# Designing a minibinder for the strand edge of YjcF

An exposed β-strand poses a particular chemical problem. Its backbone offers hydrogen bonds to almost any partner strand, so a binder must also suit the surrounding mix of greasy, polar and charged side chains. Here the strand belonged to YjcF, a putative bacterial N-acetyltransferase.

Target sequence: MTSRVVSEVEHGSPLYRECVALRLAVLRTPLGLSFTEDELQRESASLHLVCHDGQNLVGCLVLVPLADGEIKMRQVAVAPETQGRGIGRSLVDASETLARHRGFTLMTLHARTTAVPFYERLGYETVGDEFEEVTVPHRAMQKRL

Starting minibinder: MRREVSVFIFVEDEEEALAMIREQLADRLLHVSAERVPGGWFLVVDYDDPDGDGSFRFTLPLN

Folding the sequences together gives this model.
């Protein structure tokens, strides 16, 4: 784990565009979907994090500030060839630290049902019933920061 | 243009994290603070970004 860095990324930068390419490959292309220009423009107010392992971009995510001290984690993508190496955990830990530093008190997310155990190990709890989102089962989850 | 960015470096040694920032930014570095967090260091980095596009890439060398 000694070569890993998570950092903020400016929306619209070359590095942001690399993050979008990873998100497309991991999250949208397997479902036959892409991103619209409007979707990408709407996240200009969001916080963007990238994870490098050495010189390789291996993961990213988006944090969406909401009302009342809530921040929502979205678009968590980890390069498939790096699965099981703790990249997701590094991204979530960094997100929580950043969120706390910015004064947020509640982290929320929608996890694919198959990812619920990963977030439970990180201290998240499910909220409400299972639902479908983009044709895939999901659970809402949250953690007090 | 002055820019502030959060950087999380997953190394045990604080000076290793700070050295990475100082080496990569050199005279563009204005200020850096470090706080211990689980698994590493949370850094707030103030630097001069003359191109203004936020494209600087914070990475560790493979040594």

All structures and binding outcomes described here were computed, and none came from an assay.

In the starting model, binder residues Ser6, Phe8 and Phe10 paired backbone to backbone with the target's Glu8, Val6 and Arg4. The binder's Phe42 rested on a target helix, and its C-terminal loop, or tail, ran past the target's Pro14, His52 and Gln55. A script made each variant from the best design so far, called the parent sequence.

## The tail and the end of the paired strand

Binding was evaluated for Val11Ile + Leu62Asn, which helped in the prediction. Position 11 only grazed the target's Thr2 with either side chain. Leu62 had rested on the target's Gly54, whereas Asn62 brushed target residues Ser3, Asp53, Gly54 and Gln55. An amide may suit this polar neighborhood better than a hydrocarbon, although neither mutation was tested alone. Both were carried forward.

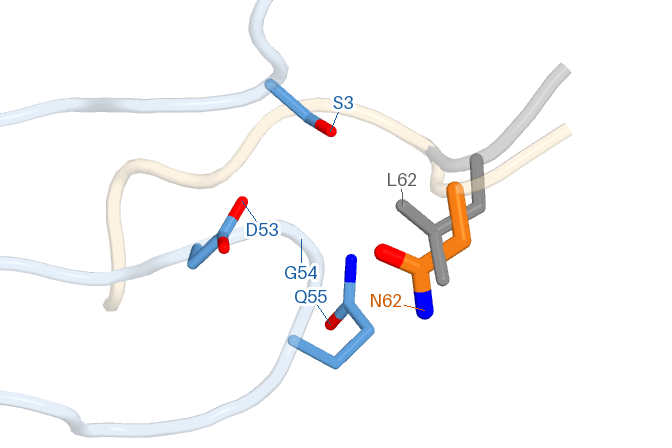
Leu62Asn beside target residues Ser3, Asp53, Gly54 and Gln55, with the old side chain in gray, the new one in orange and the target in blue. Each close-up shows one of several predicted models, with close polar atoms joined by dashes; the text counts only contacts that most of the models share.

What Phe10Tyr produced was tighter predicted binding, and it joined the parent sequence. Tyr10 kept the backbone hydrogen bond to the target's Arg4 and still lay against target Arg4 and Val6, but no longer against target Ser90. Tyrosine adds a hydroxyl to the ring, yet no new hydrogen bond appeared, so the contacts left the gain unexplained.

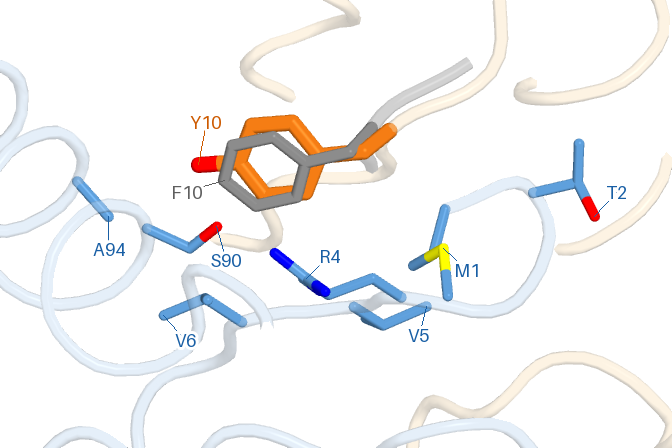
Phe10Tyr among target residues including Arg4, Val6, Ser90 and Ala94.

According to the prediction, Ser55Thr made the binder no better or worse at holding the target. Ser55 had no steady partner in the parent model, while threonine, one methyl group larger, leaned on the target's Pro14. That small contact apparently counted for little, and serine stayed.

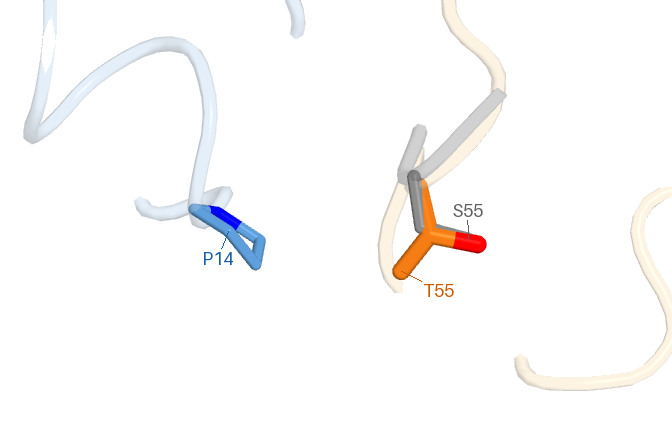
Ser55Thr next to the target's Pro14.

The Val5Arg + Asn62Leu pair reduced predicted affinity and was dropped. Arg5 kept valine's contact with the target's Glu8 and added a salt bridge to target Glu10. Asn62, however, had by now settled against the target's Gln55 and hydrogen-bonded to its backbone, while leucine merely grazed target Gly54. Losing that bond may have outweighed the new charge pair, since exposed salt bridges compete with water and often earn little.

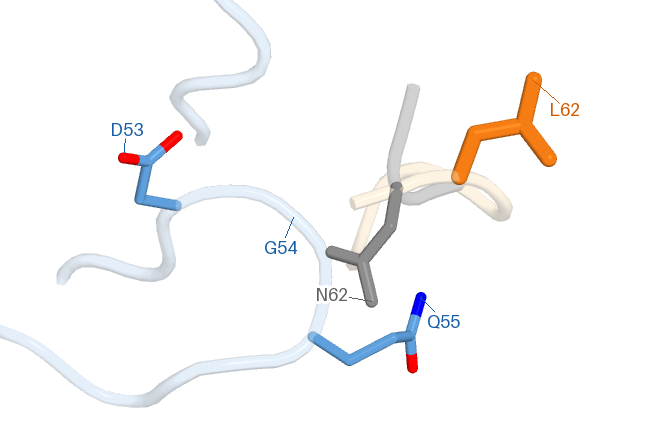
Asn62Leu beside target residues Asp53, Gly54 and Gln55.

## Nonpolar side chains along the target's first strand

Our calculations indicated that Phe58His strongly disfavored complex formation, so phenylalanine stayed. Phe58 had lain against the target's Ser7, but histidine sat against target His52 instead. Its neighbors suffered too: Arg57 lost its contact with target Leu15 and its salt bridge to target Glu18, and Thr59 lost its hydrogen bond to target Gln55. The phenyl ring probably positioned this stretch of tail in a way the smaller, more polar ring could not.

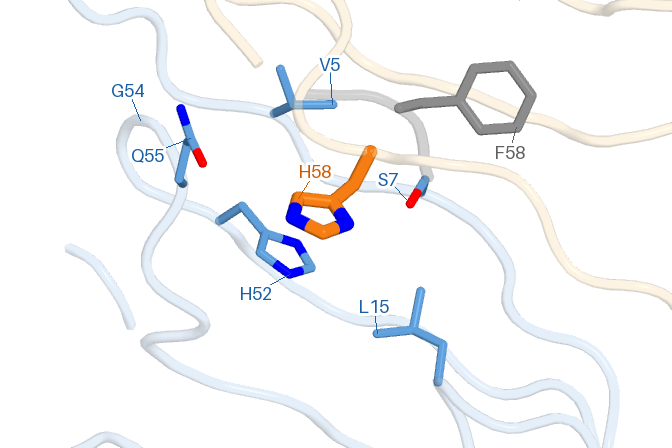
Phe58His with target residues including Ser7, Leu15, His52 and Gln55.

Predicted binding with Arg3Tyr + Leu60Ile worsened, and neither mutation was kept. Tyr3 gave up arginine's salt bridge to the target's Glu10 and found no steady replacement. Ile60 still touched target Ser3 and Val5 but lacked the hydrogen bond from Leu60's backbone to target Gln55, perhaps because isoleucine branches closer to the main chain. New contacts from the binder's Asp53 and Ser55 to the target's Pro14 and Leu15 did not compensate.

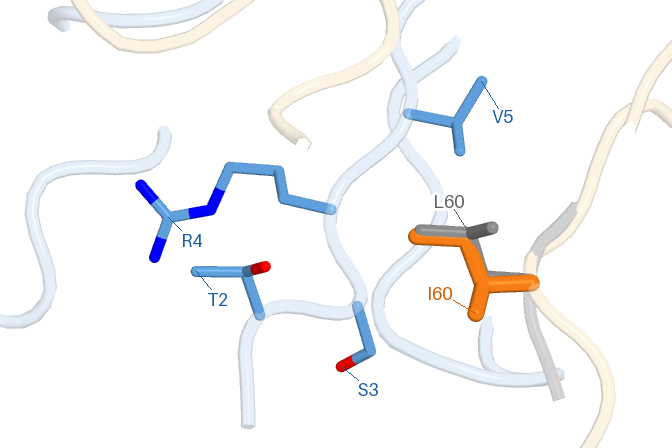
Leu60Ile alongside target residues Thr2, Ser3, Arg4 and Val5.

Binding was next evaluated for Phe8Val + Ile11Gln + Phe58Ser, which hurt it in the model. Phe8 had spanned the target's Val6, Ala94, Thr97 and Leu98; valine kept the backbone pairing but packed only against Ala94. Gln11 remained peripheral, Ser58 lost touch with the target, and Arg57's salt bridge disappeared again. Removing two rings was the likely cost, though the blame could not be divided. The parent sequence stood.

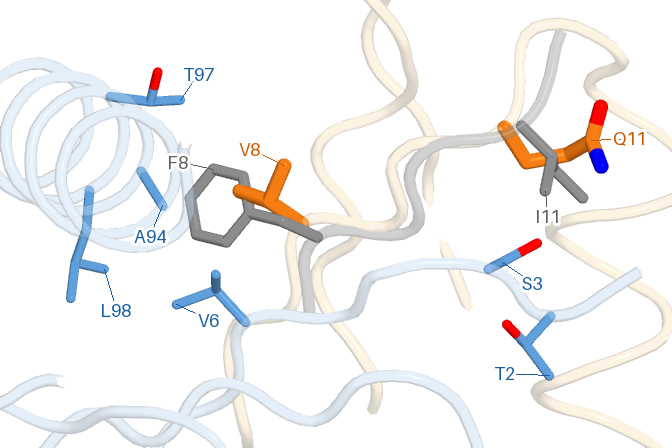
Phe8Val and Ile11Gln with target residues Thr2, Ser3, Val6, Ala94, Thr97 and Leu98.

## Around the target's Glu8

What Glu4Arg + Ser6Ala + Glu23Asn produced was tighter computed binding, and all three entered the parent sequence. Ala6 gave up serine's side-chain hydrogen bond to the target's Glu8, kept the backbone bonds and gained contact with target Leu98. Position 4 only skimmed target Glu8 before and after, but replacing a negative charge with a positive one may have eased repulsion. Position 23, in the binder's helix, had no steady target contact either way. No single mutation could be credited.

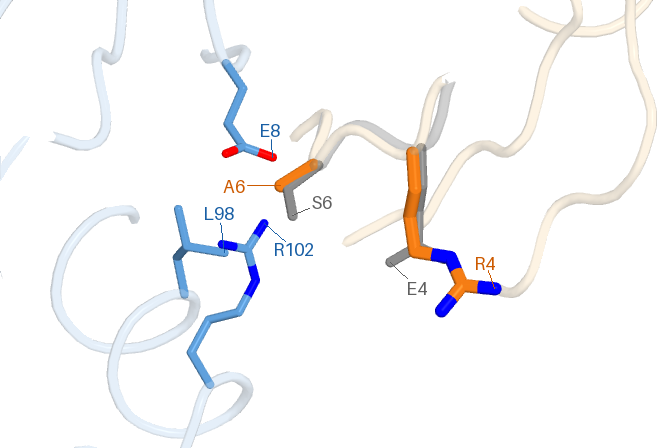
Ser6Ala and Glu4Arg near target residues Glu8, Leu98 and Arg102.

According to the prediction, Val5Lys + Ala6Thr + Thr59Gln made the binder much worse at holding the target. Polar contacts actually increased: Lys5 formed a salt bridge with target Glu10, Thr6 added a hydrogen bond to target Glu8, and Gln59 bonded to target His52 and the backbone of target Gln55, replacing threonine's bond to that glutamine. Meanwhile, Phe58 came away from target Ser7. A disturbed tail may have mattered, but the contacts did not clearly explain so large a loss. The variant was discarded.

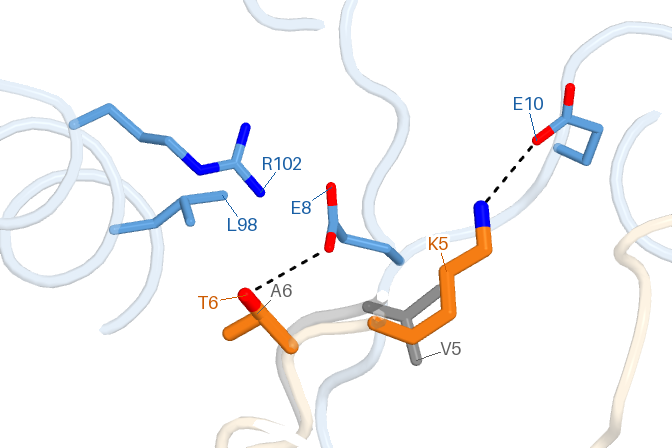
Ala6Thr and Val5Lys near target residues Glu8, Glu10, Leu98 and Arg102.

## Between the target's strand and helix

The Tyr10Ile + Phe58Leu pair sharply reduced modelled affinity and was not retained. Ile10 preserved tyrosine's backbone bond and packing with the target's Arg4. Leu58 sat against target Val5 rather than target Ser7, and Thr59 lost its hydrogen bond to target Gln55. Both replacements were hydrophobic, suggesting that greasiness could not stand in for a ring at one or both positions.

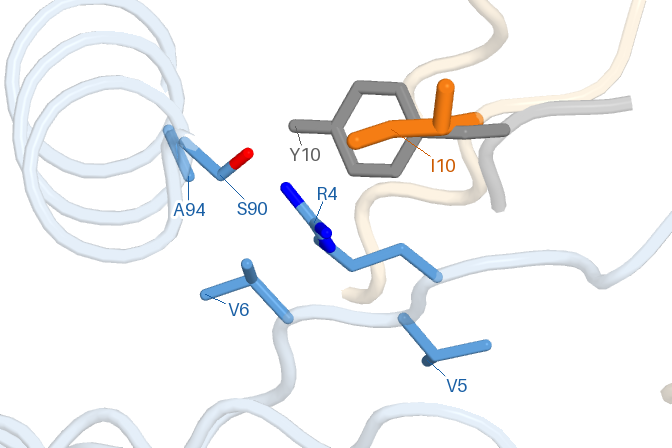
Tyr10Ile with target residues Arg4, Val5, Val6, Ser90 and Ala94.

Our calculations indicated that Tyr10Ser alone strongly disfavored complex formation. Serine retained the backbone pairing with the target's Arg4 and even added a hydrogen bond to that residue's main chain. However, the ring's packing against the arginine vanished, as did Ala6's contact with target Leu98. A broad aromatic face seemed to be worth more here than an extra hydrogen bond, and tyrosine stayed.

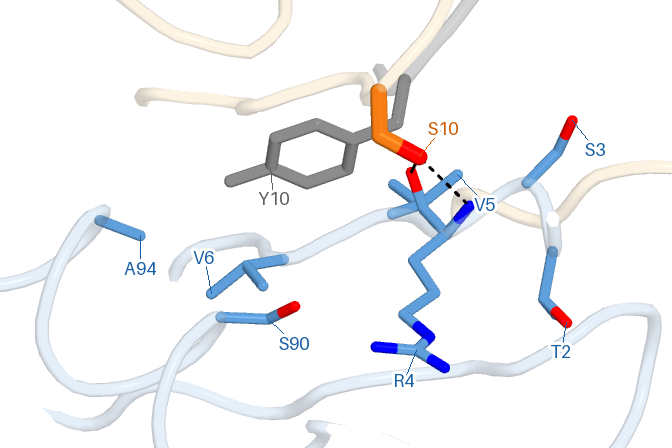
Tyr10Ser among target residues including Arg4, Val6 and Ser90.

Predicted binding with Phe8Arg worsened greatly, leaving the parent sequence unchanged. Phenylalanine had covered the target's Val6, Ala94 and Thr97, whereas arginine kept its backbone bond but packed only against Ala94. Nearby, Tyr10 lost its backbone pairing with target Arg4. A flexible, charged side chain probably fitted this largely nonpolar patch poorly.

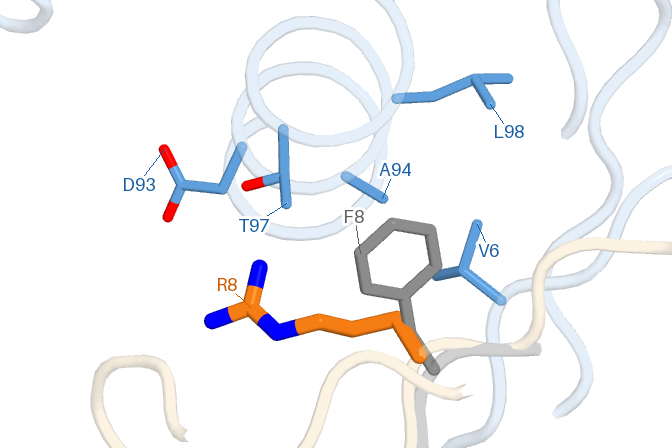
Phe8Arg facing target residues Val6, Asp93, Ala94, Thr97 and Leu98.

## The tail's path from the target's Pro14 to Gln55

Binding was evaluated for Asp53Asn + Leu60His, which was predicted to hurt it. Binder position 53 only brushed the target's Ser13 and Pro14 in either form. His60 lost leucine's packing against target Ser3 and Val5 and its backbone bond to target Gln55, which Asn62 also released. These changes pointed to position 60 as the likelier cause, without isolating it. Both mutations were dropped.

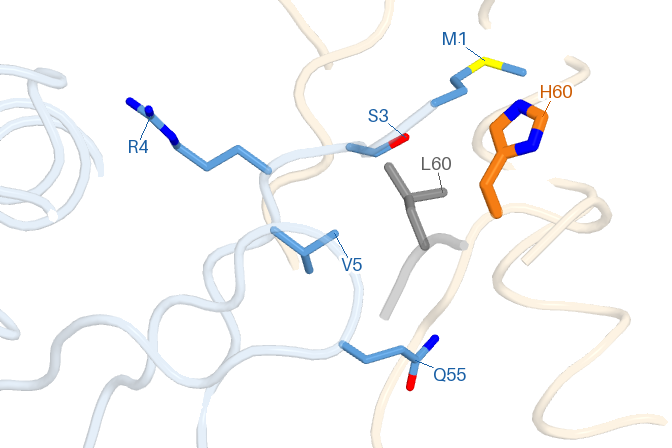
Leu60His with target residues Met1, Ser3, Arg4, Val5 and Gln55.

What Glu14Lys + Ser55Thr + Phe58Leu produced was weaker predicted binding, so none was kept. Binder position 14 made no steady target contact, and Ser55Thr had been neutral in an earlier parent sequence. Suspicion therefore fell on Leu58, which left the target's Ser7 and only grazed target Val5 and His52. As with histidine there, Arg57 lost touch with target Leu15 and Thr59 lost its bond to target Gln55.

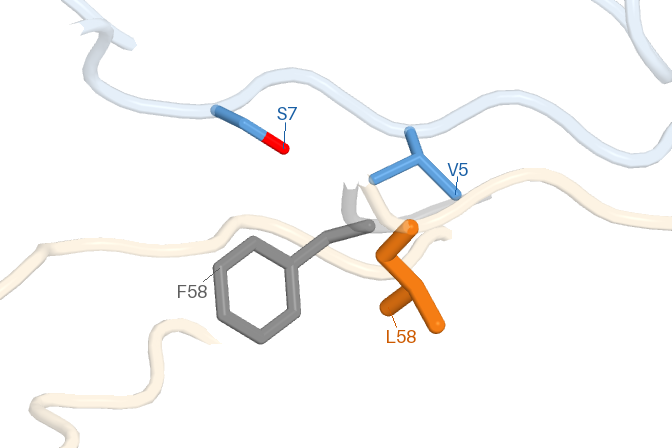
Phe58Leu beside target residues Val5 and Ser7.

## The flanking helices

According to the prediction, Phe42Ser + Arg57Met made the binder far worse at holding the target, and the variant was set aside. Serine scarcely reached the target's Thr97 and His101, where Phe42 had rested. Uncharged Met57 lay against target His52, giving up arginine's contact with target Leu15 and salt bridge to target Glu18. Leu60 and Asn62 also lost their hydrogen bonds to target Gln55. Either mutation, or both, could have been responsible.

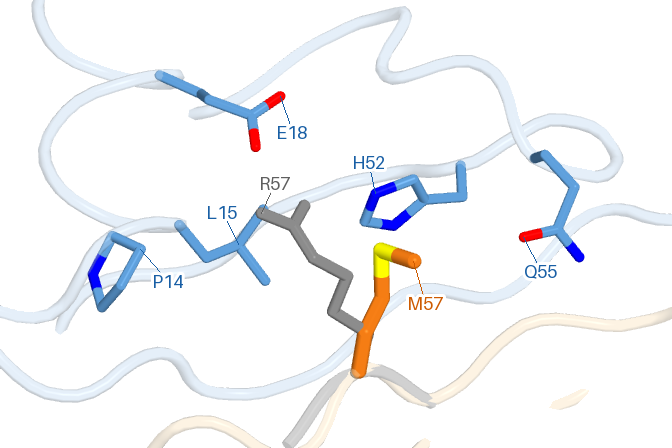
Arg57Met with target residues Pro14, Leu15, Glu18, His52 and Gln55.

The Phe8Asp mutation reduced predicted affinity and was rejected. Like valine and arginine, aspartate kept the backbone bond to the target's Val6 but packed only against target Ala94. Since nonpolar, positive and negative replacements all lost packing against target Val6 and Thr97, the common problem was probably the missing ring.

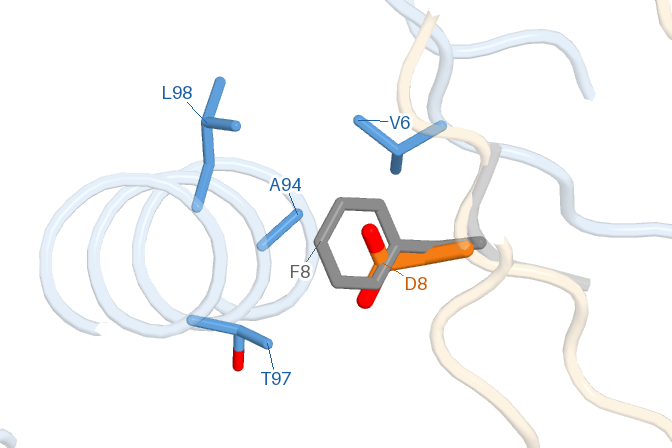
Phe8Asp facing target residues Val6, Ala94, Thr97 and Leu98.

## The whole interface

The best design carried Glu4Arg + Ser6Ala + Phe10Tyr + Val11Ile + Glu23Asn + Leu62Asn. It was predicted to bind far better than the starting minibinder, and its interface was modelled with confidence.

Final sequence: MRRRVAVFIYIEDEEEALAMIRNQLADRLLHVSAERVPGGWFLVVDYDDPDGDGSFRFTLPNN

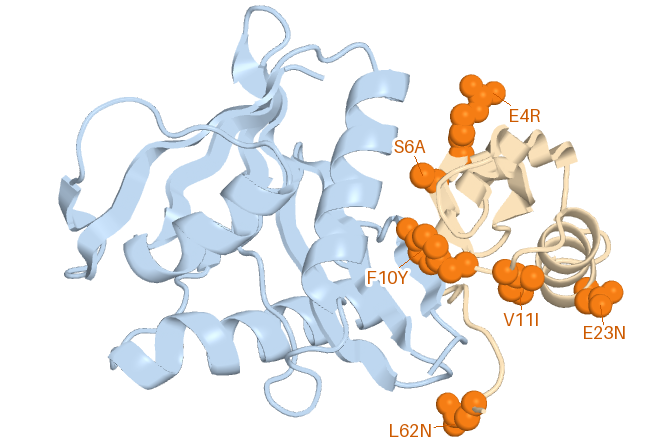
The final complex, with the target in pale blue, the binder in pale orange and side chains that differ from the start as orange spheres.

The predictions favored a binder whose positions 6, 8 and 10 paired with the backbone of the target's Glu8, Val6 and Arg4. Along that stretch, they preferred phenylalanine at 8, bridging the target's strand and helix, and tyrosine at 10, lying against the target's Arg4. Alanine at 6 and arginine at 4 were favored as part of a group. Combined mutations also supported keeping Arg3 by the target's Glu10 and Phe42 on the target's Thr97 and His101.

In the tail, the clearest preference was for Phe58 against the target's Ser7. Less direct evidence favored a positive Arg57 opposite target Glu18, a nonpolar Leu60 on target Ser3 and Val5, and small polar side chains, Thr59 and Asn62, bonding to target Gln55.

The calculations argued against replacing the rings at 8, 10 and 58 with smaller or charged side chains, and against adding hydrogen bonds or salt bridges at the expense of existing packing.